Client: The target is a TnpV protein from a Clostridiaceae bacterium: MKTLFEESDGTYKTQNNYLISDLVLSTETELSLGKYAMIHRAYLEQHKRIVDNNLLASGKLDEYLYEIEQTALVKLKNITKQIAIKQGVTELLKVKDQIQWVRLINNIKNQAEEIIFSELIYK

The starting nanobody is: DVQLVESGGGLVQAGGSLRVSCAASGRIDYVFNIGWFRQAPGKEREFVAAIEWSLGNTYYADSVKGRFTISRDSAKNTVYLQMNSLKPEDTAVYYCAAEDVFSIAPPSSPSAYDYWGQGTQVTVSS

Modelled complex:
Amino acid sequence: MKTLFEESDGTYKTQNNYLISDLVLSTETELSLGKYAMIHRAYLEQHKRIVDNNLLASGKLDEYLYEIEQTALVKLKNITKQIAIKQGVTELLKVKDQIQWVRLINNIKNQAEEIIFSELIYK
Amino acid sequence: DVQLVESGGGLVQAGGSLRVSCAASGRIDYVFNIGWFRQAPGKEREFVAAIEWSLGNTYYADSVKGRFTISRDSAKNTVYLQMNSLKPEDTAVYYCAAEDVFSIAPPSSPSAYDYWGQGTQVTVSS
């Protein structure tokens, strides 16, 4: 979408999908938030409307979402390291067998993200 | 991917001060640390300082503690390195680097950083 909406980050300048339109609106606020904050806000809007409304009415929504993003990143770092230790994934393995290292790291990334979604983002 | 652009390098006399900046853009949502490294001609790249993007915790090499301060402006996605009491041995190309949240190496190790800027020259004259 060379034009509008659900942009990724500014590195690409690929605005295939953003017109314009405007985005559209409160898009600038959402663009300043990270991935996990935005996903959590969408979850609140759809499944936790009382919580979402209370945060909006109190003016605390942005502060709350910022804390969610920070918490998610810290947990991802810690969980990734814990799983890597448990599975023996090391810098030495990266040098000795890069293909296996990549497979294990990608699996670890998926596992860590699933944990963050279940424990933090979709709650 | 993450794009890093350093600026603010230059020539300064010993005992002087200089601030270098690192502007980050792109997929910064996975960035955990932004670090500064430096490389003098003929030497290996060495750790200078790092800051956790979200938490603000800072790390310094022993050689710069008390003289250099790393900080961030999250509104501008920019990290600063304030360098005070500069010495001729601080002369180097200073590189900004980003560590993503999935890196398992220590933040003082260059192998923890997958994204690097092009560097800015800092020259400290006697």

How does it sit?

Consultant: All structures and outcomes here are computed, not measured. Numbering is sequential along each chain, without an antibody scheme. The binder's CDR3 lies along a target helix: Glu99 forms a salt bridge with Lys77, Ser103's backbone hydrogen-bonds to that lysine, and Val101, Phe102 and Ile104 supply hydrophobic contacts. From CDR1, Phe32 rests against the target's Leu73 and Lys77. This design is our first reference.

Client: Do Y30W and F102D make the binder less effective?

Consultant: Tyr30 hydrogen-bonds to the target's Lys35 and Glu113, while Phe102 lies against its Leu76, Thr80 and Lys109. The prediction is yes, far less effective, with no reliable pose. Aspartate may suit that partly greasy patch poorly, though either change could be responsible.

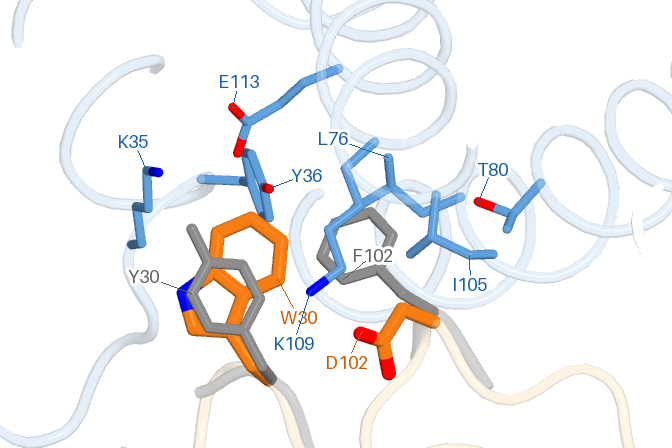
Y30W and F102D overlaid on the reference pose near Lys35, Leu76 and Glu113, with old side chains gray, new ones orange and target residues blue. Dashes in these pictures mark polar contacts in a single prediction; a bond that most other predictions lack is treated as absent in the text.

Client: Would G26W outcompete the reference?

Consultant: Gly26, in CDR1, has no lasting target contact. The mutant is predicted to lose, and its placement is uncertain. Contacts don't explain this; the loop may need glycine's flexibility.

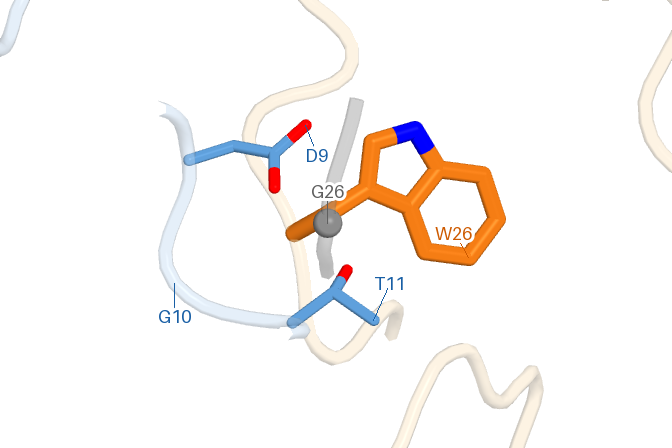
G26W overlaid on the reference pose near target Asp9, Gly10 and Thr11.

Client: Evaluate D100H with V101L: better, worse or equivalent?

Consultant: Asp100 grazes the target's Lys77, and Val101 nestles against its Leu73, Leu76 and Lys77. It is a worse binder by prediction, without a dependable pose. Losing a negative charge beside lysine could matter, as could crowding by leucine.

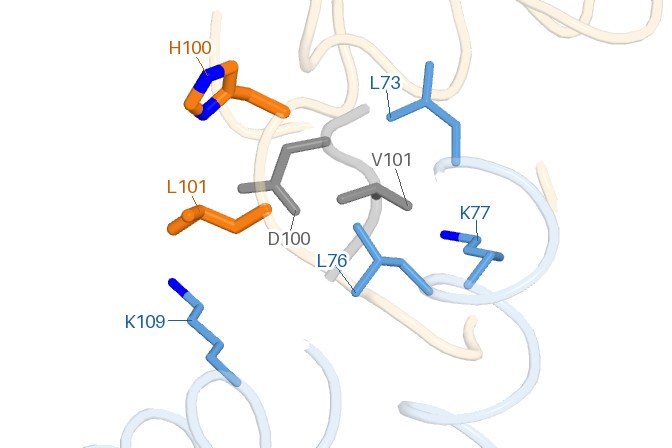
D100H and V101L overlaid on the reference pose near target Leu73, Leu76 and Lys77.

Client: Do R27G and I28L make it stickier?

Consultant: Neither CDR1 residue consistently touches the target. Yes, the mutant is predicted to be stickier, and it becomes the reference. The pose moves, but neither new residue gains a steady contact, so any effect is presumably indirect.

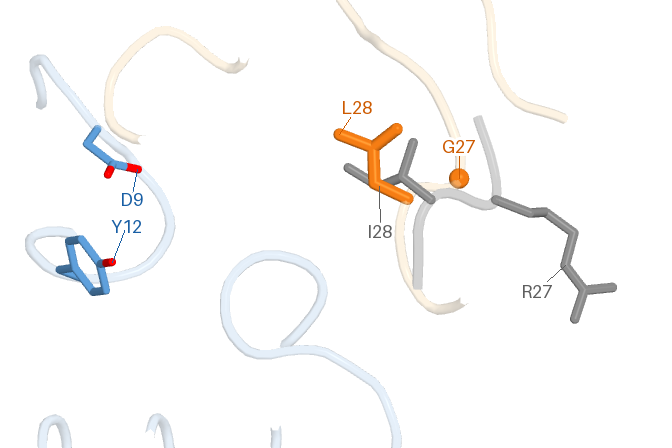
R27G and I28L near target Asp9 and Tyr12.

Client: Does S54G bind less well than the reference?

Consultant: Ser54, in CDR2, brushes the target's Tyr66, Gln70 and Leu73. No, the mutant is predicted to bind better, so we keep it. Gly54's backbone hydrogen-bonds to target Tyr66 as the binder repositions, although its Leu55 leaves target Val74. Glycine probably lets the loop settle more comfortably.

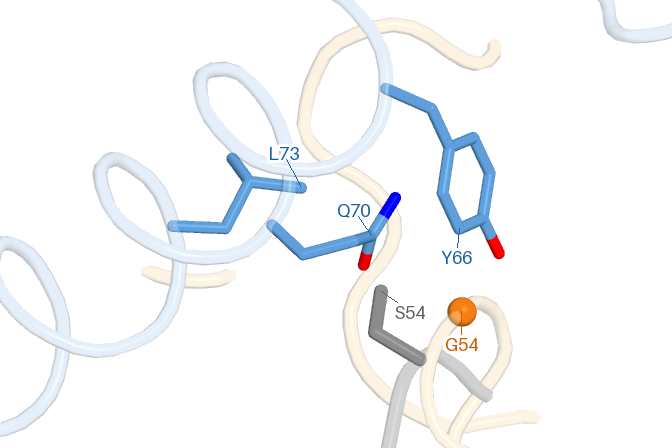
S54G beside target Tyr66, Gln70 and Leu73.

Client: Is A105G with S111R likely to gain or lose affinity?

Consultant: Both CDR3 residues meet the target's Glu91, Ala105 by contact and Ser111 by a hydrogen bond. A large loss is predicted. In a shifted pose, Arg111 only skims Glu91, Gly105 skims target Lys77 and Lys81, and binder Asp29 leaves target Lys35. Loosening the hold on Glu91 may contribute.

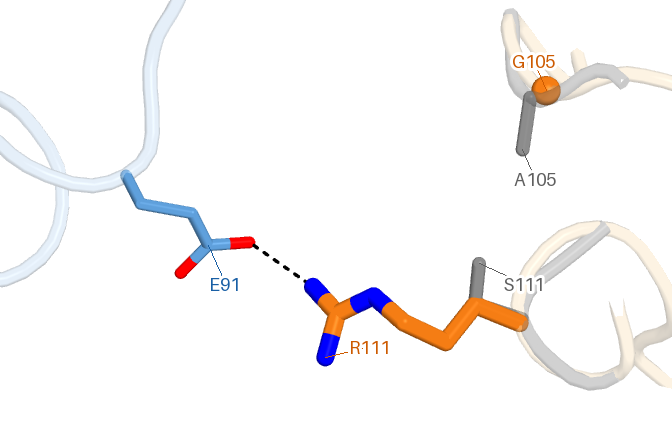
A105G and S111R near target Glu91, with the old binder overlaid on the new pose.

Client: Do D29S, Y30G and S111R together make it less effective?

Consultant: Asp29 leans on the target's Lys35, Tyr30 touches its Tyr36 and hydrogen-bonds to Lys35 and Glu113, and Ser111 bonds to its Glu91. No, the prediction is more effective, and all three carry forward. Ser29 hydrogen-bonds to Lys35's backbone, Gly30 grazes target Leu73, and Arg111 rests on Glu91. Binder Val101 gains a backbone bond to target Lys77, and Phe102 reaches Glu113. Removing the tyrosine may let CDR3 seat more closely, but no single change can take the credit.

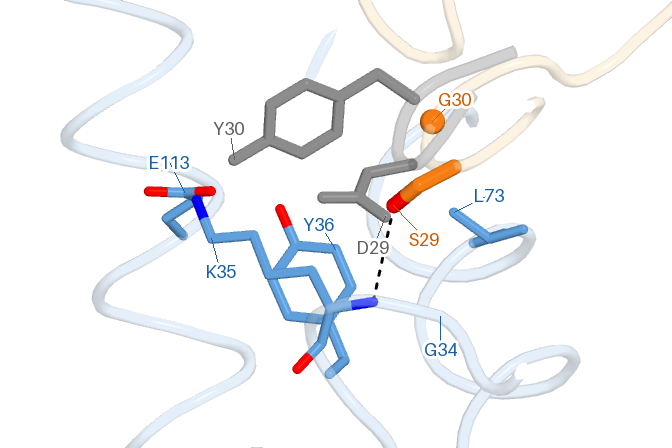
D29S and Y30G near target Lys35, Tyr36, Leu73 and Glu113.

Client: Would G54F with F102Y outcompete the reference?

Consultant: Gly54 bonds to the target's Tyr66, and Phe102 covers its Leu76, Thr80, Lys109 and Glu113. No, the mutant is expected to lose. Phe54 keeps that bond and adds contacts, and Tyr102 hydrogen-bonds to target Tyr36 and Glu113. However, the pose shifts, parting binder Phe32 from target Val74 and Arg111 from Glu91. The local gains seem to cost fit elsewhere.

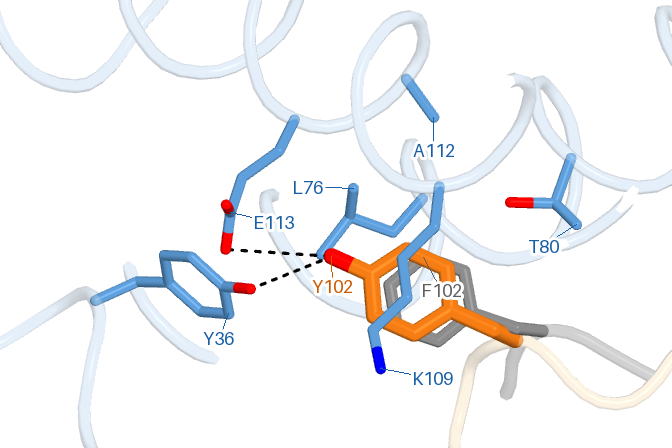
F102Y among target Tyr36, Leu76, Thr80, Lys109 and Glu113.

Client: How do you rate V101I with A105L?

Consultant: Val101 contacts the target's Leu73 and Leu76 and bonds to Lys77, while Ala105 lightly touches its Lys81 and Glu91. This is a far worse binder in the predictions, with no trustworthy pose. Either larger side chain might crowd the interface.

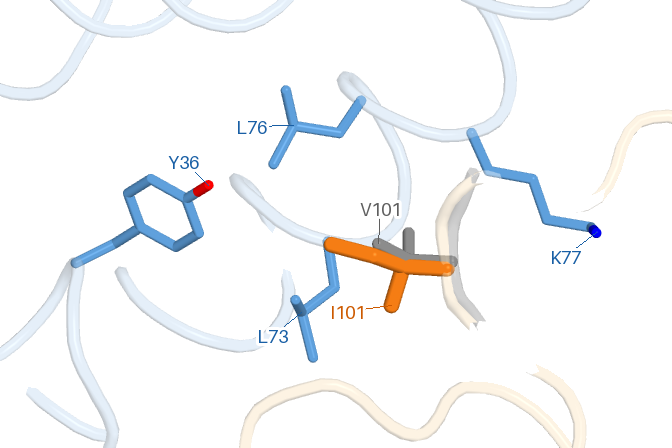
V101I near target Leu73, Leu76 and Lys77.

Client: Do S29F, A105G and R111G make it stickier?

Consultant: Ser29 bonds to the backbone of target Lys35, Ala105 grazes target Lys81 and Glu91, and Arg111 rests on Glu91. No, it is modelled as less sticky. Phe29 lies against target Leu33 and Gly34, Gly105 keeps the light contacts, and Gly111 just brushes target Lys94. Binder Val101 loses its bond to Lys77. The new ring apparently cannot offset the lost polar contacts.

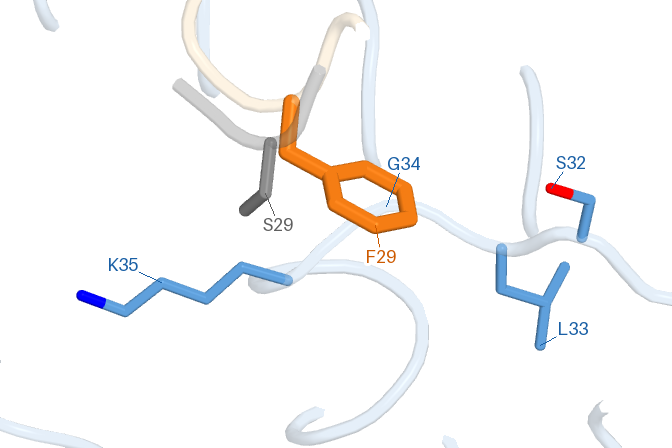
S29F beside target Leu33, Gly34 and Lys35.

Client: Does S103Q bind less well?

Consultant: Ser103 holds the target's Lys77 through its backbone. Yes, weaker binding is predicted. Gln103 retains the bond, but the binder moves: Leu55 trades target Gln70 for Val74, and Arg111 leaves target Glu91. The longer side chain may disturb the seating.

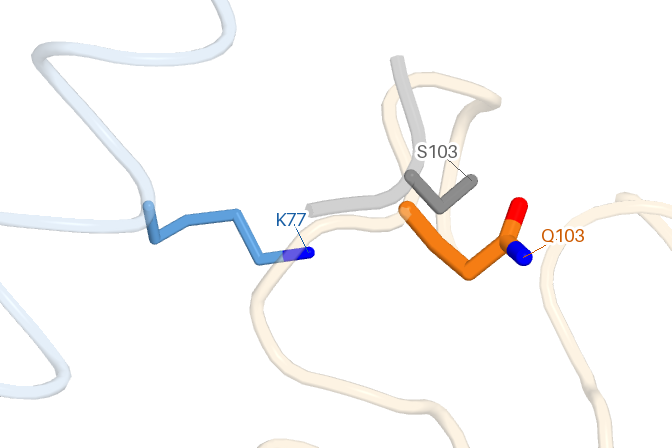
S103Q beside target Lys77.

Client: Should G54A with V101A gain or lose affinity?

Consultant: Gly54 bonds to the target's Tyr66, and Val101 sits against its Leu73, Leu76 and Lys77. A large loss is expected, and no convincing pose emerges. Alanine might restrict CDR2 at 54 or leave a hydrophobic gap at 101.

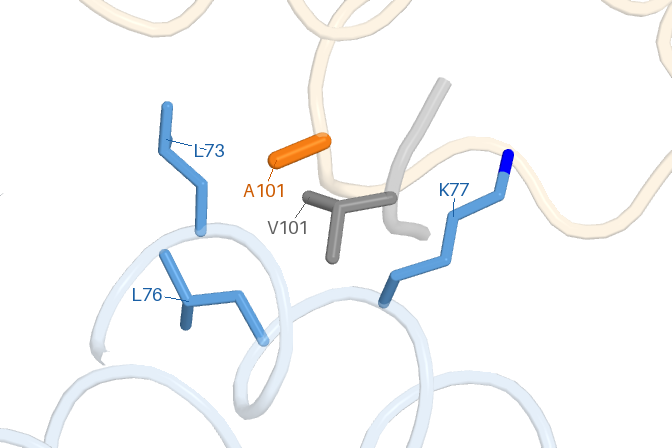
V101A near target Leu73, Leu76 and Lys77.

Client: Do G30N, L55M and D100Y make it less effective?

Consultant: Gly30 skims the target's Leu73, Leu55 leans on its Gln70, and Asp100 brushes its Lys77. Yes, far less effective by prediction. With the pose uncertain, the cause is unclear, though this mutant also removes the negative charge at 100.

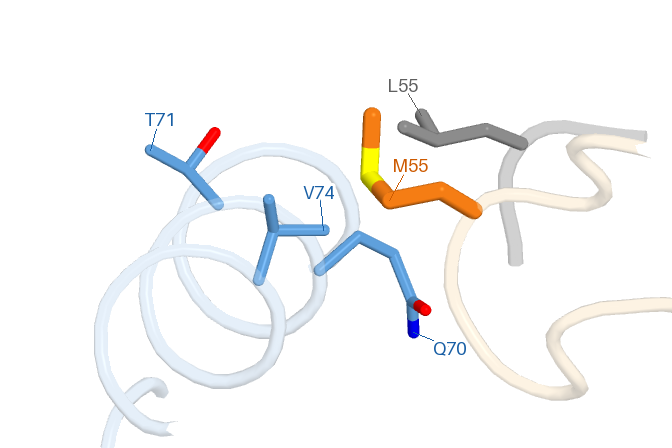
L55M near target Gln70, Thr71 and Val74.

Client: Would E99D with S103E outcompete the reference?

Consultant: Both residues hold the target's Lys77, Glu99 by a salt bridge and Ser103 by its backbone. No, the mutant is predicted to lose heavily. Glu103 keeps the backbone bond, but Asp99 scarcely reaches the lysine, and binder Leu55 leaves target Gln70. Aspartate is probably too short for the bridge, though Glu103 may also hurt.

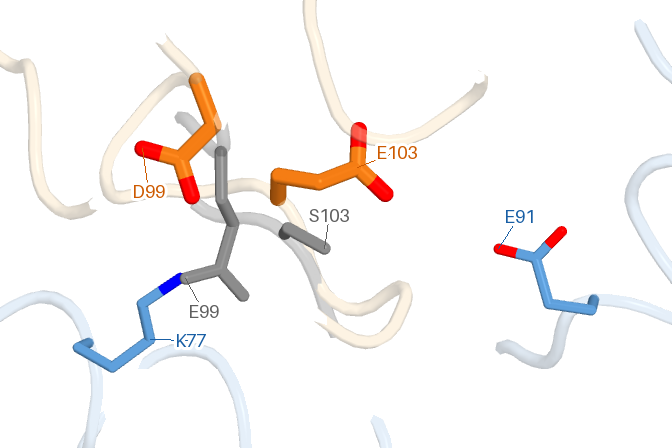
E99D and S103E with target Lys77 and Glu91.

Client: How do you rate V31I with A105P?

Consultant: Val31, in CDR1, grazes the target's Leu73, and Ala105 its Lys81 and Glu91. It is a better predicted binder and becomes the reference. Ile31 makes no steady contact, Pro105 keeps the light ones, and binder Ile104 leaves target Val89 as the pose adjusts. Contacts don't explain the gain; proline might stiffen CDR3 usefully.

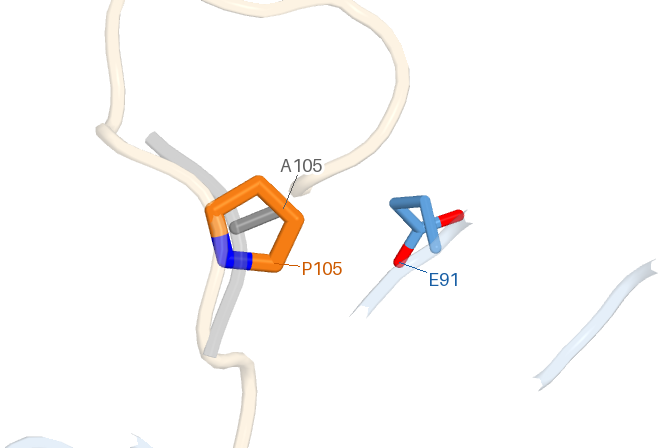
A105P near target Glu91.

Client: Do F102W and P106G make it stickier?

Consultant: Phe102 covers the target's Leu76, Thr80, Lys109 and Glu113, and Pro106 brushes its Lys81. No, it is predicted to be far less sticky. Trp102 retains only Leu76 and Lys109, Gly106 still brushes Lys81, and the displaced binder brings Ile104 against target Ile105. Tryptophan may be too bulky, or glycine may slacken the loop.

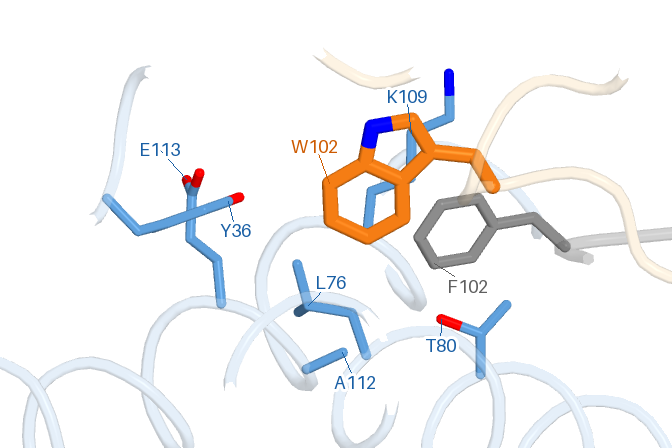
F102W among target Leu76, Thr80, Lys109 and Glu113.

Client: Which design comes out best overall?

Consultant: The one carrying R27G, I28L, D29S, Y30G, V31I, S54G, A105P and S111R. It is predicted to bind far better than the start, with a confidently modelled interface: DVQLVESGGGLVQAGGSLRVSCAASGGLSGIFNIGWFRQAPGKEREFVAAIEWGLGNTYYADSVKGRFTISRDSAKNTVYLQMNSLKPEDTAVYYCAAEDVFSIPPPSSPRAYDYWGQGTQVTVSS

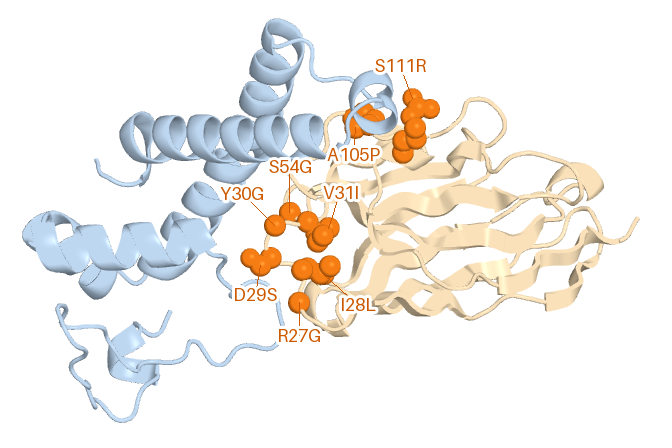
The final complex, target pale blue and binder pale orange, with side chains that differ from the start as orange spheres.

Client: So what does this target want from a binder?

Consultant: The predictions favor surrounding the target's Lys77 with a salt bridge from Glu99 and backbone hydrogen bonds from Asp100, Val101 and a small Ser103. They favor closely fitting hydrophobic side chains alongside: Phe32 and Val101 at target Leu73, Phe102 across Leu76, Thr80, Lys109 and Glu113, and Ile104 at Ala84. At the edges, binder Gly54 bonds to target Tyr66, Leu55 meets Gln70, and Arg111 meets Glu91.

They disfavor tryptophan at binder position 26 and longer side chains at 103. Mutants that shorten Glu99 or replace Asp100, Val101 or Phe102 also fare worse, though each carries other changes, so those warnings are less certain. Overall, the predictions favor preserving the CDR3 core and adjusting the loops around it, often with smaller residues.